The target is a glucosamine/galactosamine-6-phosphate isomerase domain-containing protein.

Target sequence: MNVRRFDQIAALEEAVVGLLREHFEISLPGPHAVMLTGGRTPLGVYGRLADAPARPDDRLHVLVSDERHVPLGSPENNFGRIQPMIAAMGVDGARVMRVHTELGVEAAADRYHRELGRFLEGGGQITLGILGLGADGHVASLFSADDVAGGKGRYALAVRRGDGVDRVSVTRDLILKVARLVFVVAGAEKAEIAGKLADDPRSTTAGQVVEGVARVELWFSR

Starting nanobody, numbered sequentially along the chain: QVQLQESGGGLVQAGGSLRLSCTTSGLTISTYLLSWFRQAPGEEREFVGAINGASGSTDYADSVKGRFTISRDNAKNTFYLQMNSLKTEDTAVYYCAALNLFTGDISLSSYYWGQGTQVTVSS

Computed backbone of the complex, before any changes:
């Protein structure tokens, strides 16, 4: 796995701003997309890009790796936190592929699965995905081998949680459609799991999920 | 220099309506989660509802769903709480609050807070 280390979180954020701007501004003849994720580190990046937005072509789509099954107005909703950047870029609502958390969690997952499928069947290309990494090694909202197996043959699935907040996650099948994946990982508490992903990716759910993607990178700051 | 100020509180009979305003300065409301909380005497501050300043999407506590509505006016840097079908249990000090959409810390200490306005619902 290609590993890039940063001395400070601010340097990592600056690099991710550049990465996202580059891919938002790719001009392609057909539909194309960037997969975004929630979390503390990407939020700083989204704020900077909301203030100084990229200028995409009229075919750029955005999607999210996962969503908490809570209302859009909740501070825990990933898309609600990402949307100021998307709005600043002028991405039309028809090109925003979000989880509709106003539905029940299974219906929301089914709708997201169908929308992602239509995008891909229409020739859509996901040029970049950014992902977080859980301290337990999870990616998106795929916490276990059962979650990964349950997503086979689908692009999105509902994930039931014992902590009371259910999720909708993209699956391994969707992630395998992404041309370039970059794990964006920050904090001393993530150092051990980042090392496992880099050196023994199959020991982590994240490494198992991304196995087979042509270009996978880990961008890490302590 | 961020400041939030509530207005429009007062005394109202049960079944009545009241509209609260929160005027903001030092922030751009379109990049904030704009919230209302309330606190009755001897109780902890409780969430009432929120509007995402960017999307206009809302979330409400179950106790107020269908009765309360949050809206915003970006040109005036102001957001509102419309309270209908008021009940005596709605009596509280109401606070407006704002959370930056890009902060990772969503604890109550990360919010900017107004000073509060009293709403009293008489039977």
């Amino acid at each position: 796995m290609n590993v890039r280390r940063f001395d400070q979180i601010a340097a990592l954020e600056e690099a991710v701003v550049g990465l996202l701007r580059e891919h938002f501004e790719i001009s392609l003849p057909g539909p194309h997309a960037v997969m975004l994720t929630g979390g503390r580190t990407p939020l700083g990046v989204y704020g900077r890009l909301a203030d100084a937005p990229a200028r995409p072509d009229d075919r750029l789509h955005v999607l999210v790796s996962d969503e908490r099954h809570v209302p859009l107005g909740s501070p825990e909703n990933n898309f609600g936190r990402i949307q100021p950047m998307i709005a600043a870029m002028g991405v039309d609502g028809a090109r925003v592929m979000r989880v509709h958390t106003e539905l029940g969690v299974e219906a929301a997952a089914d709708r997201y699965h169908r929308e992602l499928g239509r995008f891909l069947e229409g020739g859509g290309q996901i040029t970049l995905g950014i992902l977080g990494l859980g301290a337990d090694g999870h990616v998106a909202s795929l916490f276990s081998a059962d979650d990964v197996a349950g997503g086979k043959g689908r692009y999105a699935l509902a994930v039931r949680r014992g902590d009371g907040v259910d999720r909708v996650s993209v699956t391994r099948d969707l992630i395998l459609k992404v041309a370039r994946l970059v794990f964006v990982v920050a904090g001393a508490e993530k150092a051990e799991i980042a090392g496992k992903l880099a050196d023994d990716p199959r020991s982590t759910t994240a490494g198992q999920v991304v196995e087979g993607v042509a270009r996978v990178e880990l961008w890490f700051s302590r | 220099q961020v400041q939030l100020q509530e207005s429009g509180g007062g005394l109202v009979q049960a079944g009545g309506s009241l509209r609260l305003s929160c005027t903001t300065s030092g922030l751009t409301i379109s990049t904030y989660l704009l919230s209302w909380f309330r606190q009755a005497p001897g109780e902890e501050r409780e969430f009432v509802g929120a509007i995402n300043g960017a999307s206009g999407s809302t979330d409400y506590a179950d106790s107020v769903k269908g009765r309360f509505t949050i809206s915003r006016d970006n040109a005036k840097n102001t957001f509102y709480l419309q309270m209908n079908s008021l009940k005596t249990e709605d009596t509280a000090v109401y606070y407006c609050a704002a959370l930056n959409l890009f902060t990772g810390d969503i604890s109550l200490s990360s919010y900017y807070w107004g000073q509060g306005t009293q709403v009293t619902v008489s039977s």

All structures and binding effects here come from computation, not experiment.

The first candidate combines S55Y, T58I and D59Q in CDR2, and it ranks far worse than the starting design. Binder Asp59 originally rests against target Pro71 and Gly73, while Ser55 and Thr58 only graze the surface. The variant cannot be placed reliably on the target, so the responsible substitution is unclear.

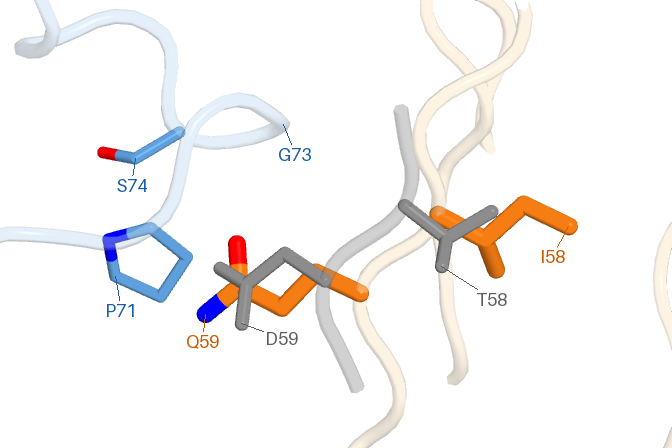
D59Q and T58I near target Pro71, Gly73 and Ser74, with old side chains gray, new ones orange and target residues blue. The close-ups each come from a single predicted structure, whose polar contacts are dashed; a bond that most other predictions lack is treated as absent in the text.

L33E, in CDR1, is predicted to diminish binding sharply. Leu33 lies against target Gly73 and Pro75, and no convincing complex emerges with glutamate. That stretch of loop offers no positive partner, so burying a carboxylate there is probably costly.

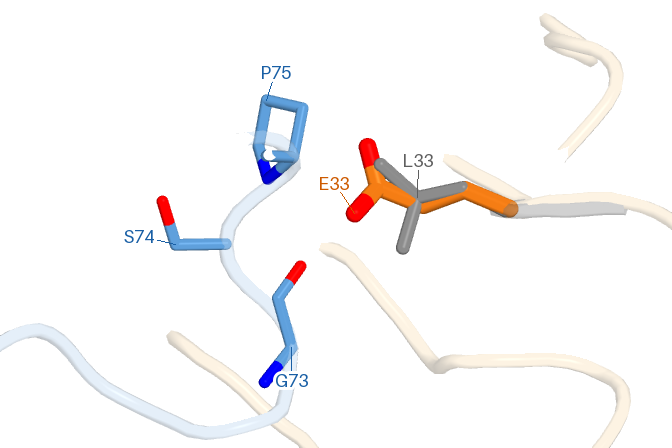
L33E, overlaid on the starting pose, beside target Gly73, Ser74 and Pro75.

With L101S in CDR3, predicted affinity is much lower. Leu101 hydrogen-bonds through its backbone to target Arg81 and touches target Pro84. Serine could make the same backbone bond, yet the variant has no dependable pose, suggesting that the nonpolar side chain matters.

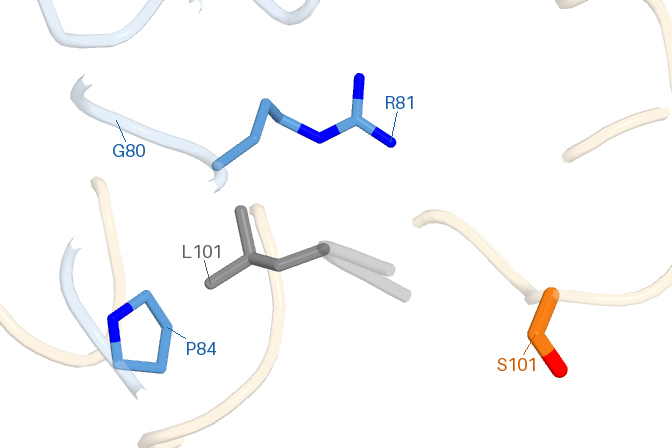
L101S, overlaid on the starting pose, with target Gly80, Arg81 and Pro84.

Pairing T31R in CDR1 with L99F in CDR3 gives a far better predicted binder. Thr31 has no lasting target contact, whereas Arg31 forms a salt bridge with Asp51 on a target helix. Leu99 only brushes target Pro75, but Phe99 packs against both Pro75 and Arg81, plausibly because a broad ring spans them better. In CDR2, Asn52 and Ser55 pick up contacts with target Gln83, while binder Leu33 and Ser57 lose their packing on Pro75 and Leu72, respectively. Either substitution could drive the gain, and both are carried into the current lead.

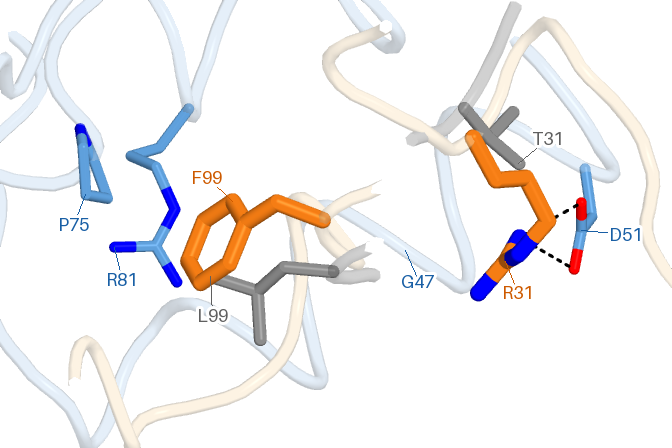
L99F and T31R with target Gly47, Asp51, Pro75 and Arg81.

I106T, in CDR3, is predicted to boost binding and is kept. Like isoleucine, threonine sits against target Pro75 and Glu76, but it adds a hydrogen bond to Glu76. A branched side chain with a hydroxyl seems well matched to this partly nonpolar, partly acidic patch.

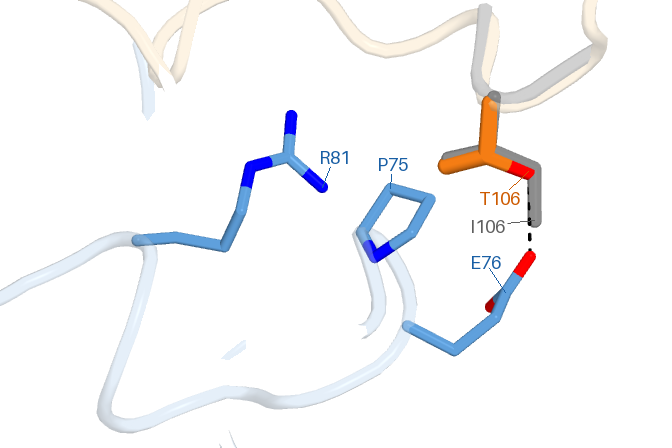
I106T with target Pro75, Glu76 and Arg81.

Together, S30P, S57A and T103K leave predicted affinity essentially unchanged, so the current lead stays. Binder position 30 still skims target Pro84, and Lys103 keeps the backbone hydrogen bond to target Arg81. Binder residues 52, 55 and 57 all lose hydrogen bonds to target Gln83. Those bonds may be worth little, or new packing by binder Leu33 and Ala54 may compensate.

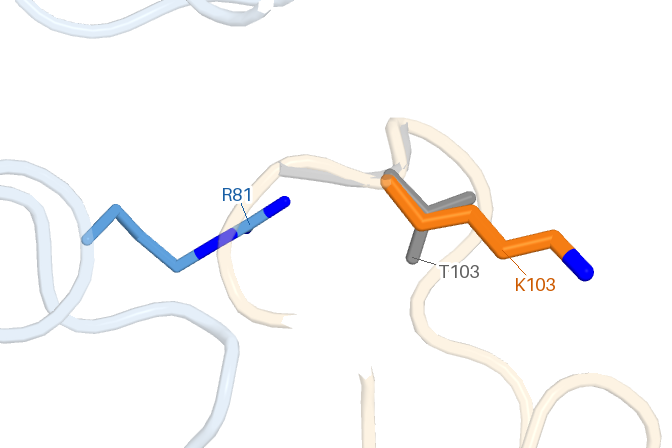
T103K beside target Arg81.

The candidate with F99Y, F102Y and G104R ranks far worse. In the current lead, Phe99 covers target Pro75 and Arg81, Phe102 lies on target Tyr46, Gly47 and Pro84, and Gly104 sits near target Arg40 and Arg81. The variant has no reliable pose. Buried hydroxyls or an arginine crowded among positive charges could be responsible, but these effects cannot be separated.

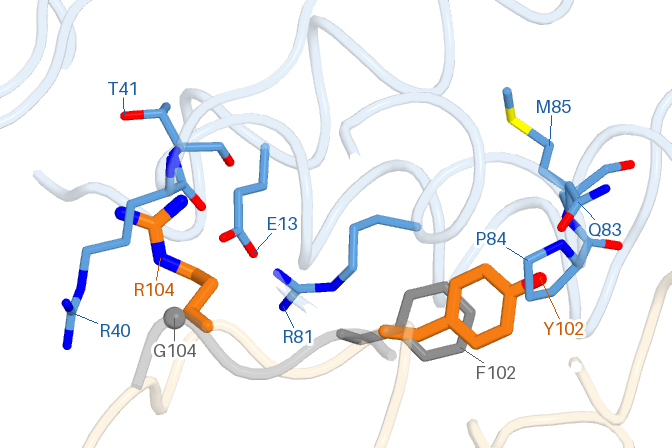
F102Y and G104R, overlaid on the earlier pose, with target residues including Arg40, Arg81 and Pro84.

F99L, T103S and S110G make a much poorer predicted binder. Back as leucine, residue 99 loses its packing on target Arg81 and hardly reaches Pro75, and CDR2 contacts with target Gln83 thin out. Binder Ser103 keeps the backbone bond and position 110 has no steady contact either way, so the missing ring is the likeliest cause.

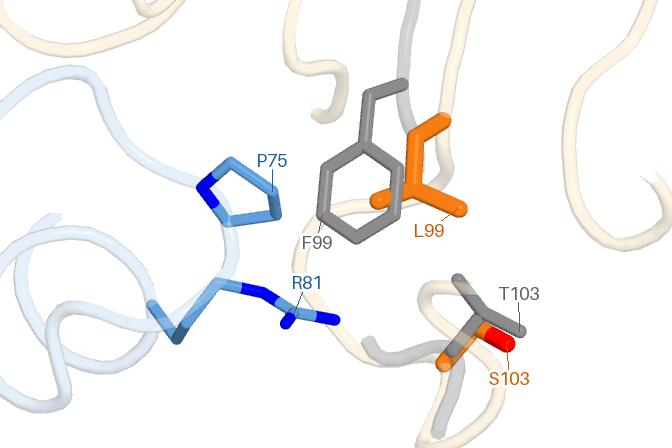
T103S and F99L with target Pro75 and Arg81.

Predicted affinity is higher with S30A, S55G and S57Y, and all three join the current lead. Ser57 offers a hydrogen bond to target Gln83, whereas Tyr57 spreads across target Leu72, Phe79, Gln83 and Arg98. Binder residues 52 and 55 also give up their hydrogen bonds to Gln83, Ala54 gains packing there, and Ala30 stays peripheral. Broad aromatic contact appears to outweigh the lost polar bonds, perhaps with Gly55 making room, though the tyrosine is not tested alone.

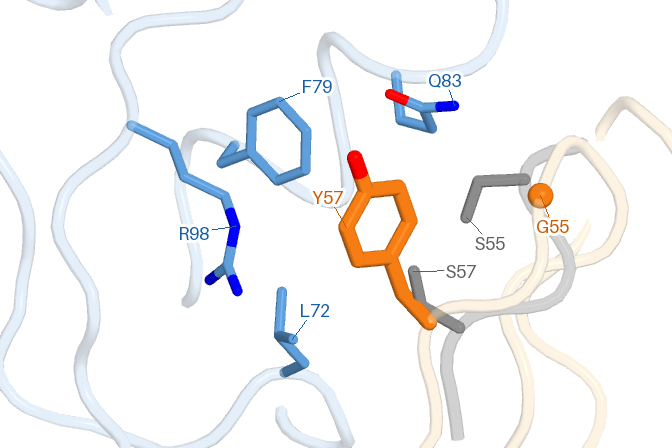
S57Y and S55G with target Leu72, Phe79, Gln83 and Arg98.

On its own, L101A ranks far worse. Alanine retains the backbone bond to target Arg81 and still touches Arg81 and Pro84, so the local contacts do not explain the drop. In CDR2, however, Asn52 loses its hydrogen bond to the target Gly80 backbone, and Ala54 no longer packs against target Gln83 and Pro84. Leucine's bulk may help seat the neighbouring loop.

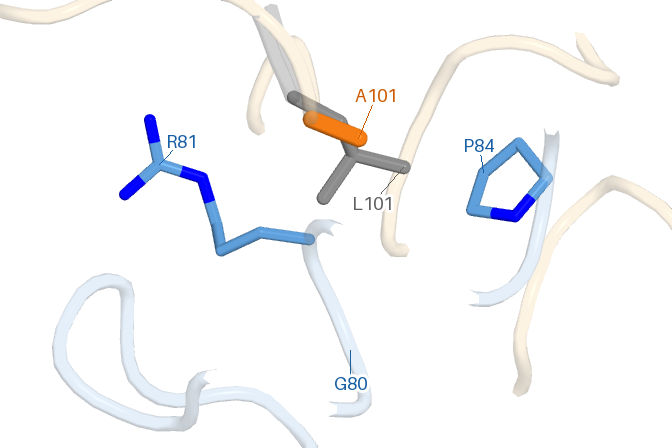
L101A with target Gly80, Arg81 and Pro84.

Combining G55S, Y57E and F102N is predicted to diminish binding greatly. Ser55 regains its hydrogen bond to target Gln83, but Glu57 keeps only Leu72 among the tyrosine's partners. Asn102 bonds to the target Arg81 backbone while giving up Tyr46 and Pro84. The new hydrogen bonds apparently cannot repay the loss of two aromatic surfaces.

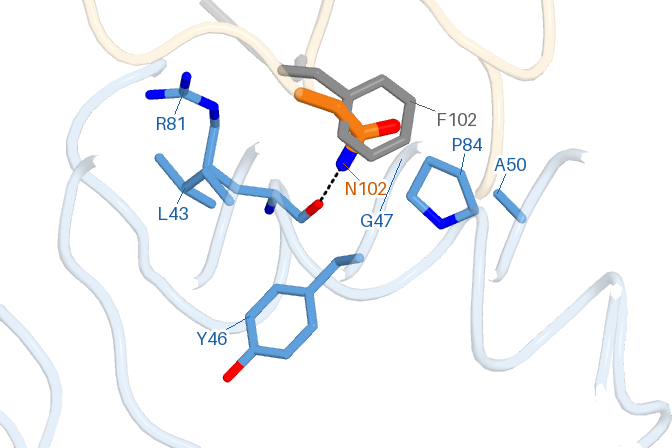
F102N with target residues including Tyr46, Gly47, Arg81 and Pro84.

A candidate carrying T58V, F99V and D105P is a far poorer predicted binder. Val99 only grazes target Pro75 and Arg81, and binder Tyr57 slips off target Arg98. Position 58 has little contact to lose, and binder Pro105 and Asn100 gain backbone bonds to Arg81. Lost packing at 99 is again a reasonable suspect, although proline could also strain CDR3.

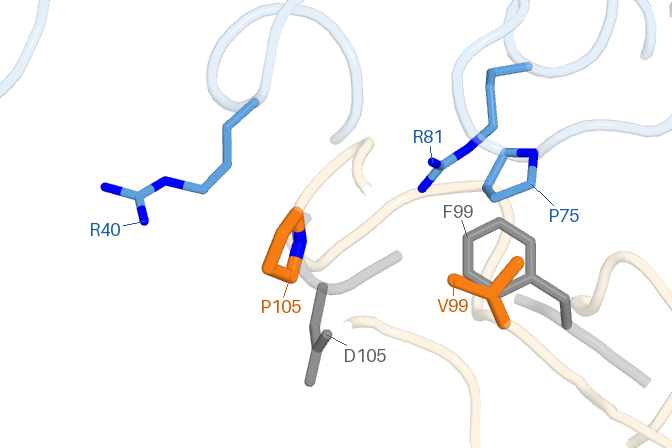
F99V and D105P with target Arg40, Pro75 and Arg81.

With A54Y, Y57P and L101R, predicted affinity is much lower. Tyr54 trades target Gln83 for Ala87, Pro57 touches only target Leu72, and binder Thr106 loses its hydrogen bond to Glu76. Arg101 preserves leucine's contacts but puts a positive charge beside target Arg81. Both that charge and the shrunken footprint at 57 could contribute.

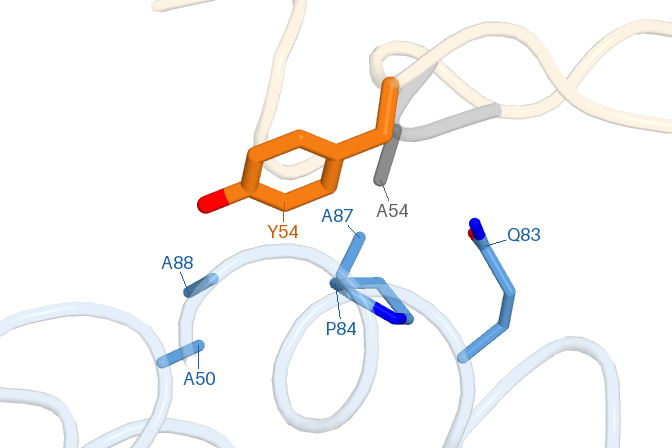
A54Y with target residues including Gln83, Pro84 and Ala87.

R31S plus N100H ranks far worse than the current lead. Ser31 loses the salt bridge to target Asp51, while His100, like asparagine, makes only glancing contact with target Arg81. The salt bridge is the visible loss, but the substitution at 100 may matter too.

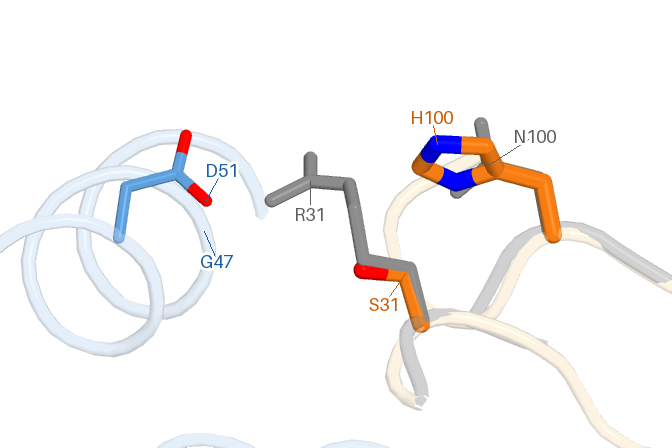
R31S and N100H with target Gly47 and Asp51.

N100Q alone is predicted to diminish binding substantially. Only a faint contact with target Arg81 disappears, which hardly accounts for the result. Asn100 may help shape CDR3 between Phe99 and Leu101, so the preceding drop cannot be assigned to R31S alone.

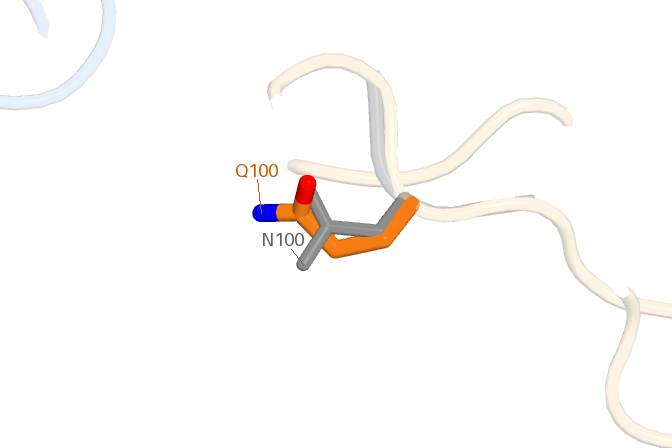
N100Q, with no target residue close enough to be drawn.

F99D with L101I yields a much poorer predicted binder, with no trustworthy pose. Both original residues lean on target Arg81, with Phe99 also covering Pro75 and Leu101 covering Pro84. Aspartate might seem a natural partner for arginine, but it removes the ring's packing surface, and isoleucine branches closer to the backbone than leucine. Either could upset the fit.

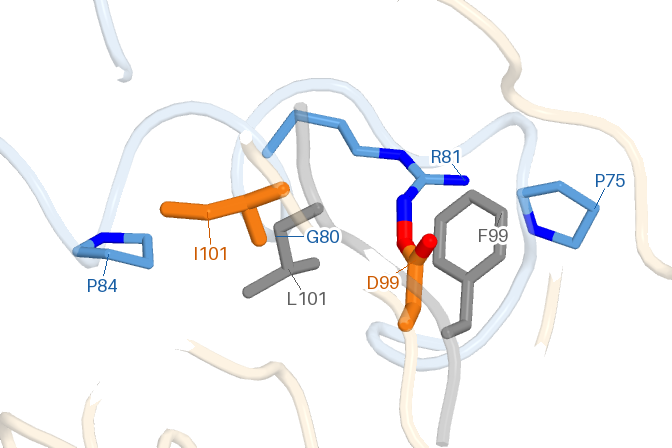
L101I and F99D with target Pro75, Gly80, Arg81 and Pro84.

The best design overall carries S30A, T31R, S55G, S57Y, L99F and I106T. It ranks far better than the starting nanobody, and its interface is modelled with confidence.

Final sequence: QVQLQESGGGLVQAGGSLRLSCTTSGLTIARYLLSWFRQAPGEEREFVGAINGAGGYTDYADSVKGRFTISRDNAKNTFYLQMNSLKTEDTAVYYCAAFNLFTGDTSLSSYYWGQGTQVTVSS

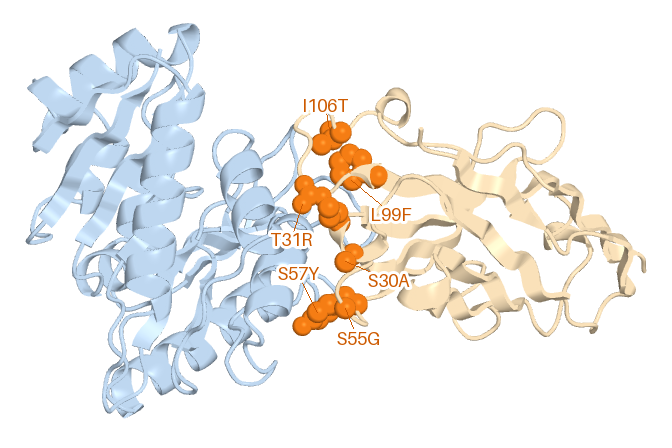
The whole final complex, with the target pale blue, the binder pale orange and side chains that differ from the start as orange spheres.

Against this target, the predictions favor broad nonpolar and aromatic contact. That means binder Phe99 on target Pro75 and Arg81, Leu101 on Arg81 and Pro84, Phe102 on Tyr46, Gly47 and Pro84, and Tyr57 across Leu72, Phe79, Gln83 and Arg98. Around these, the favored design pairs binder Arg31 with target Asp51 and binder Thr106 with target Glu76. Its Asn52 and Asp59 hydrogen-bond to the target backbone, and its own backbone at 101 and 103 holds target Arg81.

The predictions also favor keeping leucine at binder positions 33 and 101, and asparagine at 100 despite its scant contact. They argue against glutamate at 33 and small side chains at 101. They likewise discourage trading the rings at 57, 99 or 102 for smaller or more polar groups, though that evidence comes only from combined substitutions.